Mutating a minibinder against a cytidylate kinase-like protein

The target was a cytidylate kinase-like family protein from a Bacteroidales bacterium.

Target sequence: MNDTNQKFIVNIGRQIGSGGLEIGRKLSELLQVDFYDKALLKMAAKESGLDSSYFEKADETPTDRLSFALFSNPLNISSRKVLDKDELFKMQSNVIREVARKKSCVIVGRTSDYILRDFPNSFNFFIHAPYEERLKWLVQKEKISERRAAHMIHKIDRQREHYYNYYTNKKWGLSASYHLSIDSSILGFEGTALLFKSFIEQTLLHKVK

Starting binder sequence: SKEKRIIKRLLEKIVRIMEESKGGISEDYVTYLYSMYYEKNGGDIVKALKETAKVVRKDLKKMQ

Predicted starting complex, target first:
Amino acid sequence: MNDTNQKFIVNIGRQIGSGGLEIGRKLSELLQVDFYDKALLKMAAKESGLDSSYFEKADETPTDRLSFALFSNPLNISSRKVLDKDELFKMQSNVIREVARKKSCVIVGRTSDYILRDFPNSFNFFIHAPYEERLKWLVQKEKISERRAAHMIHKIDRQREHYYNYYTNKKWGLSASYHLSIDSSILGFEGTALLFKSFIEQTLLHKVK
Amino acid sequence: SKEKRIIKRLLEKIVRIMEESKGGISEDYVTYLYSMYYEKNGGDIVKALKETAKVVRKDLKKMQ
Repeated sequence: MNDTNQKFIVNIGRQIGSGGLEIGRKLSELLQVDFYDKALLKMAAKESGLDSSYFEKADETPTDRLSFALFSNPLNISSRKVLDKDELFKMQSNVIREVARKKSCVIVGRTSDYILRDFPNSFNFFIHAPYEERLKWLVQKEKISERRAAHMIHKIDRQREHYYNYYTNKKWGLSASYHLSIDSSILGFEGTALLFKSFIEQTLLHKVK
Repeated sequence: SKEKRIIKRLLEKIVRIMEESKGGISEDYVTYLYSMYYEKNGGDIVKALKETAKVVRKDLKKMQ
């Protein structure tokens, strides 16, 4: 825990199957800060007036979570029935800035490293792993064939690359774009999270001095 | 609207399947299937959800 009460933000990009969500969640627990993924931004999207015909403002249910996950991706969902592509990105950017302004947090995906690039004490991490490790993990976790897992890797990583490159004019996964880029298969998910925690704490201590 | 209610019912069906799988059918996997069928069906949300539900139901049965 950072006892200097310095606010910080952790932005995590990742290849599918490299443990990005798992590591991000573990890191948020270790640092005792809020954790945001694609679905946890749904409350802020509702507050922004994203009142589409594809979900209702009722209880926060697993159905609401899935609706947000499927229908809020501007490159991947019918934007004609929501905001246009650029308005959706602007709205999501404003949500990300608002949550980051309030408290320290870990955010996975949504180009948050770019959106928050001017925030003080922002940490940009990218998580990757060898293709074969990611394939094995997806086959085991999703209980699908190797062929389907391979197609999933290709399609999801390409979608993430397209989204990132389009909105940032940078190159998704390029190591020079991140403060730390790591192969999560080396230390495992918990070990990677501990490394990220150490990096953050050492950086914040160094700045205080 | 009628389309909105159909979409909600299909989402509820998929969620039930995901819950019955106890983590074996993830949100990422469902998103992948939906995205693929959305493109394949020319942007037809209802058809994409129907195809997604069909596939994950088959997947659930193979786990049982």

Every structure and every effect on binding described here was a computed prediction, and none was measured.

We begin with L11->A + Y29->E, in the binder's first and second helices. The starting binder had no reliable placement on the target, so neither old residue had known partners. Here was the takeaway: predicted binding deteriorated. The mutant could not be placed either, leaving no contacts to explain why, and the starting design remained the parent sequence.

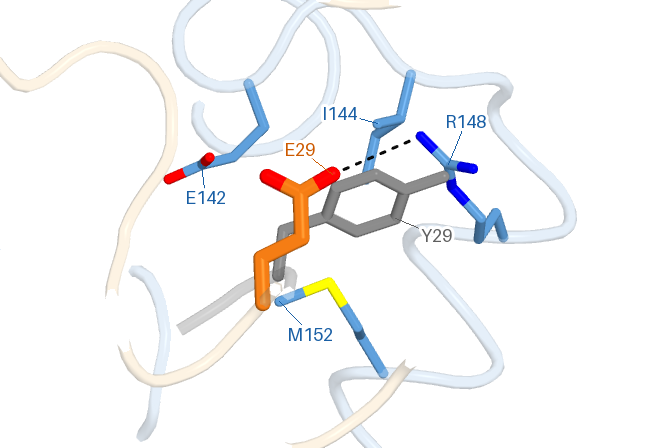
Y29->E near target E142, I144, R148 and M152, with the old side chain gray, the new one orange and target residues blue. These views use one predicted model apiece and draw its polar contacts as dashes; the text goes by what most predictions agree on, which may be fewer bonds.

Next came Y38->H, replacing a second-helix tyrosine that likewise had no assignable contacts. For binding to the target, the mutation was predicted to be neutral. The smaller, more polar ring left the placement just as uncertain, and it was not kept.

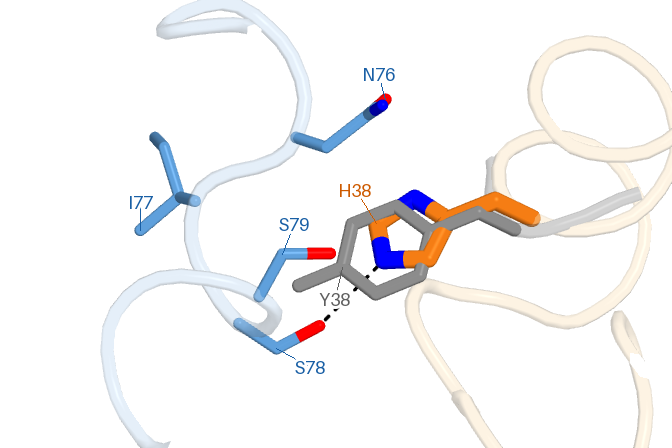
Y38->H near target N76, I77, S78 and S79.

K8->H + Y34->A + L49->F changed one residue in each of the binder's three helices, all without known partners. This mutant was expected to bind about as avidly as the parent sequence. Again no dependable complex emerged, so the tie said little about these positions, and the parent sequence stayed.

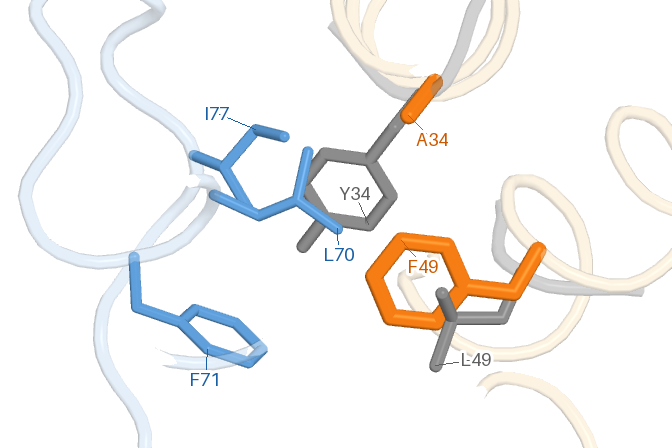
Y34->A + L49->F, with target L70, F71 and I77.

I14->V + M63->I exchanged hydrophobic residues in the first and third helices, where contacts were also undefined. The modelled outcome left the stability of the complex about unchanged. These conservative swaps did not settle the binder anywhere, and both were dropped.

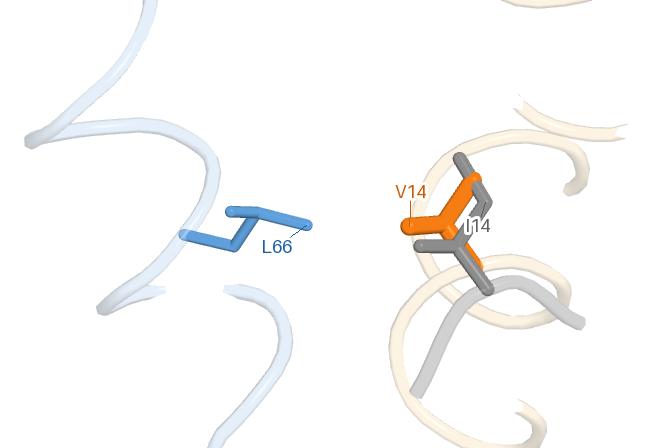
I14->V beside target L66.

Y34->F + D59->S removed a hydroxyl from the second helix and a negative charge from the third, at positions still lacking defined partners. The takeaway this time was that predicted binding improved. The binder now had a credible placement, with F34 against target L70, F71 and I77, while S59 made no consistent contact. A plain phenyl ring plausibly suited that oily patch, although losing the aspartate could also have helped. This became the parent sequence.

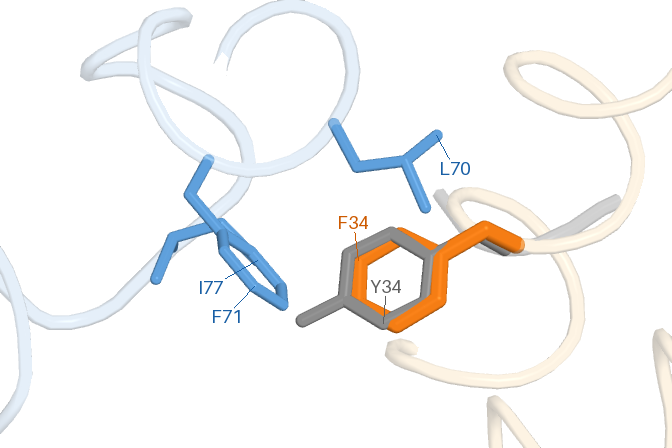
Y34->F with target L70, F71 and I77.

E19->L replaced a first-helix glutamate that only grazed target P62. For binding, the computed effect was detrimental. Leucine also just brushed P62, so it apparently found no hydrophobic surface worth covering. Elsewhere, binder D28 lost a salt bridge to target K38, although the contacts did not reveal why. The glutamate stayed.

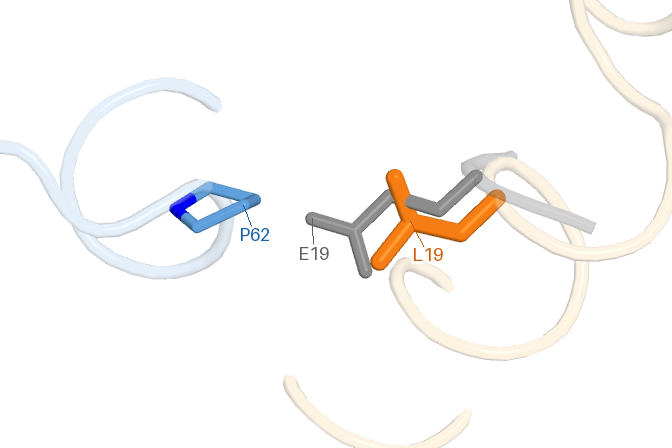
E19->L beside target P62.

With Y29->L we returned to the second helix, where the tyrosine lay against target E142, I144, R148 and M152 and hydrogen-bonded to R148. The mutant was expected to bind far more avidly than the parent sequence. Leucine retained E142, I144 and M152, binder L33 picked up R148, and the backbone of binder G24 gained a hydrogen bond to target K141. A compact hydrophobe probably let this region seat better. That seemed to outweigh losing binder D28's bridge to target K38 and binder S35's hydrogen bond to target Q159, and bringing binder E27 near the similarly charged target D37. L29 joined the parent sequence.

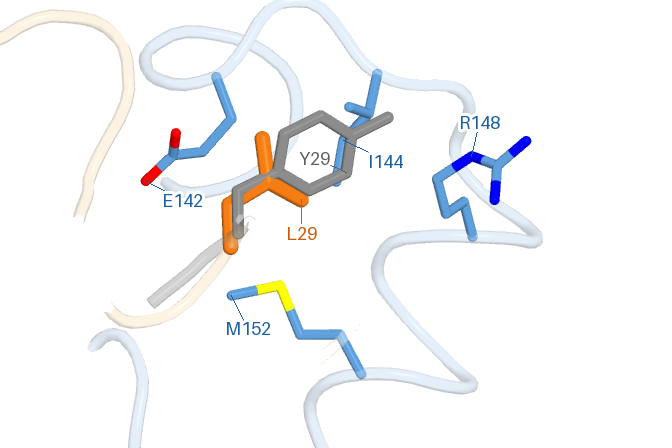
Y29->L among target E142, I144, R148 and M152.

Y38->L replaced a second-helix ring that now rested on target N76. The predicted outcome was a complex of about the same stability. Leucine had no lasting target contact, which suggested that touching N76 was worth little. The mutation was not adopted.

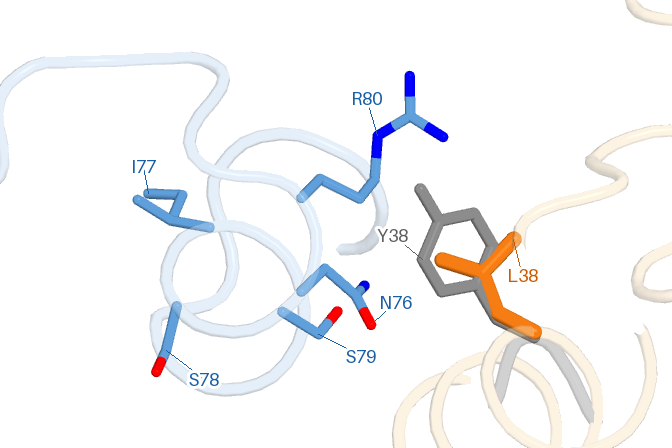
Y38->L near target N76, I77, S78, S79 and R80.

Then came L11->I + D28->T. Binder L11 sat against target T63, L66 and S67, while binder D28 touched target I16 and formed a salt bridge with R160. Here the takeaway was that predicted binding deteriorated sharply. I11 kept its neighbors and added target L70 and F71, but T28 touched only target M152, and binder Y32 lost target I156. The missing salt bridge was a likely cost, though the two mutations were not separated. Both were discarded.

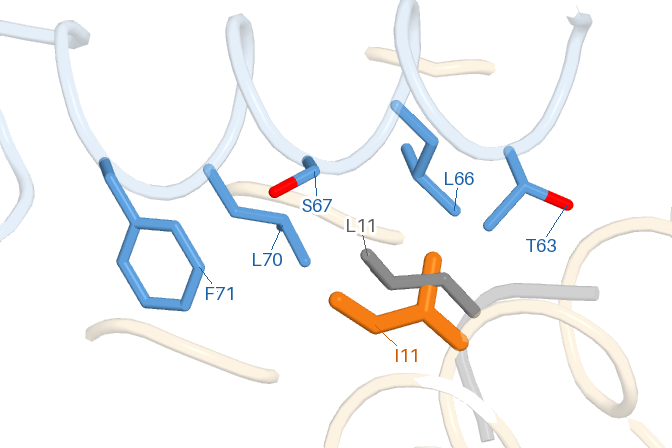
L11->I with target T63, L66, S67, L70 and F71.

L11->F + L29->R + M63->D altered three hydrophobic contacts: L11 with target T63, L66 and S67, L29 with target E142, I144 and M152, and M63 with target E142 and K143. For binding, the combination was predicted to be severely detrimental. The binder shifted, leaving F11 on target L66 and L70. R29 hydrogen-bonded to the E142 backbone but left I144 and M152, and D63 paired with K143. Binder G24 and S26 lost their backbone hydrogen bonds, and binder E27 its salt bridge. The new polar links presumably could not repay those losses, and the parent sequence stood.

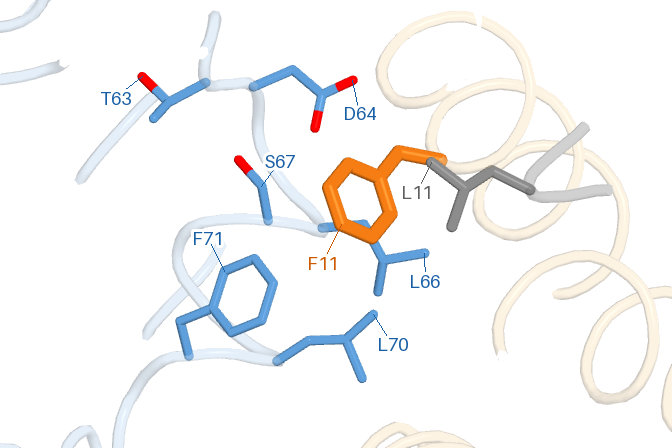
L11->F with target T63, D64, L66, S67, L70 and F71.

E27->K + D28->E changed neighboring acids early in the second helix. E27 bridged to target R65, touched A69 and lay near D37, while D28 engaged target I16 and R160. The mutant was expected to bind far less avidly than the parent sequence. It no longer had a trustworthy placement. Lysine might have repelled R65, or the longer glutamate might have fitted poorly by R160, but the pair did not tell us which. Neither was kept.

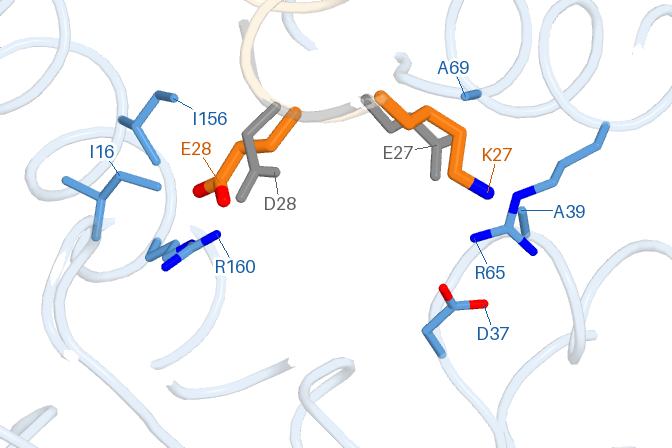
E27->K + D28->E laid onto the earlier design's pose, with target I16, D37, A39, R65, A69, I156 and R160.

L29->M put a longer, unbranched chain in place of the leucine touching target E142, I144 and M152. The modelled outcome was a greatly destabilized complex. Methionine reached the same three residues, yet binder G24 lost its hydrogen bond to target K141, and binder S59 lost a contact it had acquired with target K143. Shape at position 29 therefore seemed to govern how the surrounding residues seated, and hydrophobicity alone was not enough. Leucine stayed.

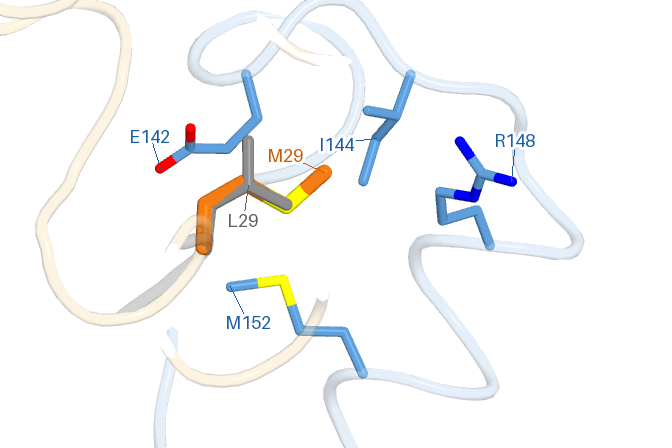
L29->M among target E142, I144, R148 and M152.

In E12->R + G24->N + T31->E, the first-helix glutamate had touched target T63, the loop glycine had bonded through its backbone to target K141, and the second-helix threonine had skimmed target A69 and L70. The takeaway was an improvement in predicted binding. R12 and N24 preserved the old contacts, while E31 lay against A69 and L70 and formed a salt bridge with target K38. Binder V30 also gained L70. Glutamate's reach and charge offered a plausible explanation, though no mutant isolated it. All three entered the parent sequence.

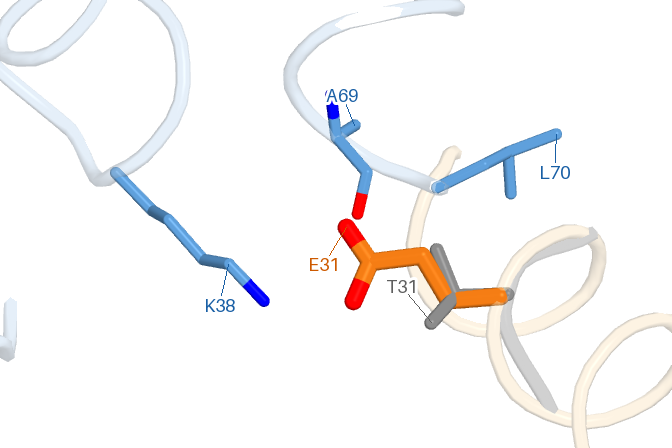
T31->E with target K38, A69 and L70.

E27->N neutralized the binder acid that bridged to target R65 while sitting near target D37. For binding, this was computed to be neutral. Asparagine made only a glancing contact with target L66. Perhaps losing an attraction and a repulsion together roughly cancelled out. E27 was retained.

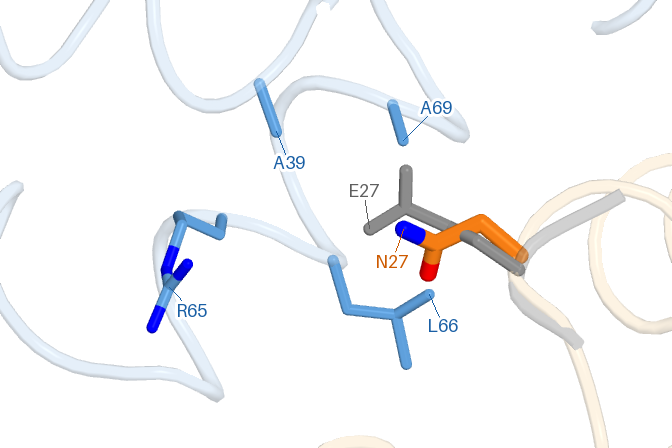
E27->N near target A39, R65, L66 and A69.

Y32->F removed the hydroxyl from a second-helix tyrosine that hydrogen-bonded to target H151 and nestled against H151, M152, K155 and I156. The mutant was expected to bind less avidly than the parent sequence. The binder moved, putting F32 against a different site made of target K38, I96, I107 and R110. The hydroxyl had probably helped fix the ring in place, and the tyrosine stayed.

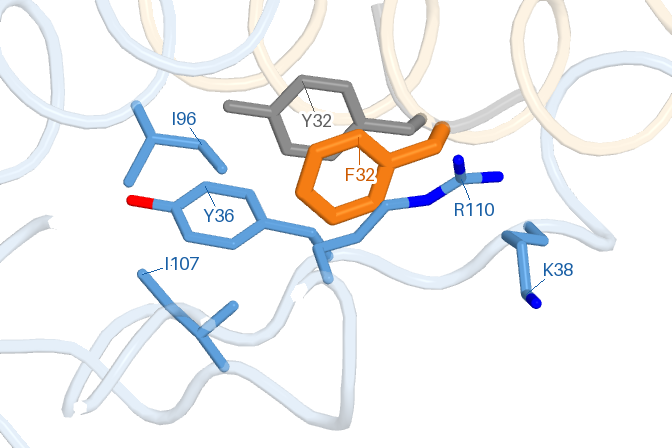
Y32->F with the old binder laid onto the new pose, showing target Y36, K38, I96, I107 and R110.

Y38->L came up again, now in a parent sequence whose tyrosine had no persistent target contact. The predicted outcome left the complex about as stable as before. Leucine found no partner either, consistent with a position outside the working interface, and it was not kept.

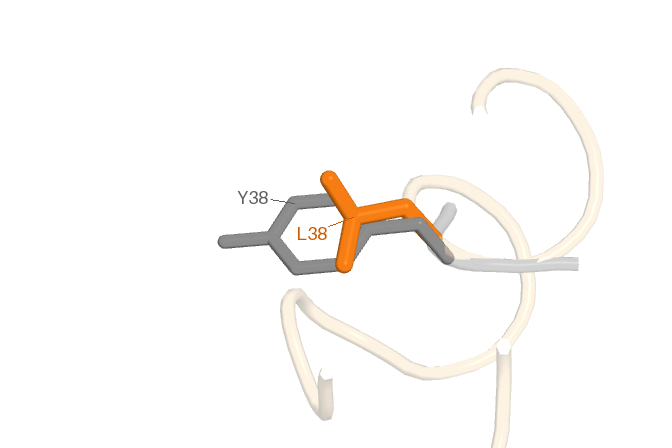
Y38->L, with no target residue close enough to draw.

K4->V + Y32->S + S59->P touched all three helices. K4 had formed a salt bridge with target E56, Y32 had occupied the site around target H151, and S59 had hydrogen-bonded to the backbone of target E142 and K143. The takeaway was a steep deterioration in predicted binding. The binder could no longer be placed reliably. Removing a charge, deleting a well-packed ring and putting proline in a helix could each have contributed, and the parent sequence was unchanged.

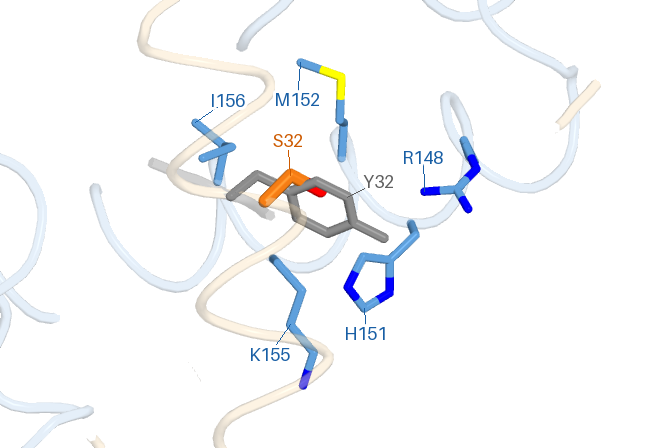
Y32->S near target R148, H151, M152, K155 and I156.

R12->E + V55->A + S59->N replaced the arginine on target T63, a third-helix valine on target R148, and the serine bonded to target E142 and K143. For binding, the set was predicted to be strongly detrimental. E12 still touched T63, but A55 scarcely reached R148, and N59 kept only the bond to E142. Binder N24 also lost target K141, and binder V30 lost target L70. Despite a few new contacts elsewhere, a looser hold on target residues 141 to 148 was a likely cost, and the mutant was set aside.

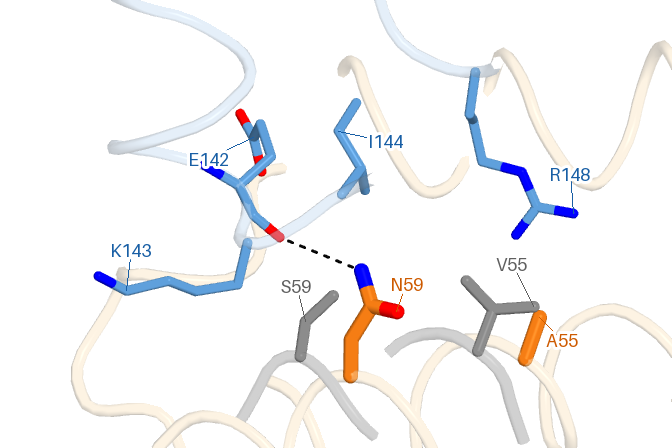
S59->N + V55->A with target E142, K143, I144 and R148.

The best design overall thus carried E12->R + G24->N + Y29->L + T31->E + Y34->F + D59->S. It had a confidently modelled interface and was predicted to bind far better than the start.

Final binder sequence: SKEKRIIKRLLRKIVRIMEESKGNISEDLVEYLFSMYYEKNGGDIVKALKETAKVVRKSLKKMQ

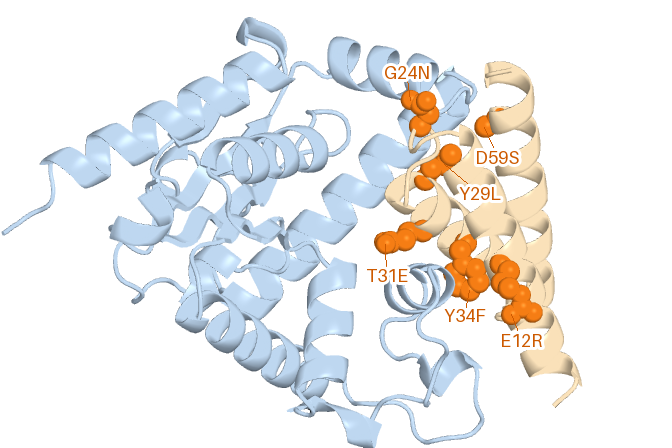
The final complex, with the target pale blue, the binder pale orange and side chains that differ from the start as orange spheres.

So what did this target want? The predictions favored a second helix that carried much of the interface, with a compact leucine at 29 against target I144 and M152, and a tyrosine at 32 offering both ring and hydroxyl to target H151. They favored hydrophobic cover for target L66, L70 and F71, supplied by binder L11, I14, V15, V30, F34 and I45. Acids at binder 28 and 31 complemented target R160 and K38, while a small serine at 59 and the loop at 23 to 26 hydrogen-bonded to target residues 141 to 143. The evidence for 28, 31, 34 and 59 came only from combined mutations.

Binder position 38 tolerated substitution, and 27 accepted asparagine. The predictions argued against tyrosine or methionine at 29, phenylalanine at 32 and leucine at 19, and, less directly, against charge at 29 or replacing the aspartate at 28.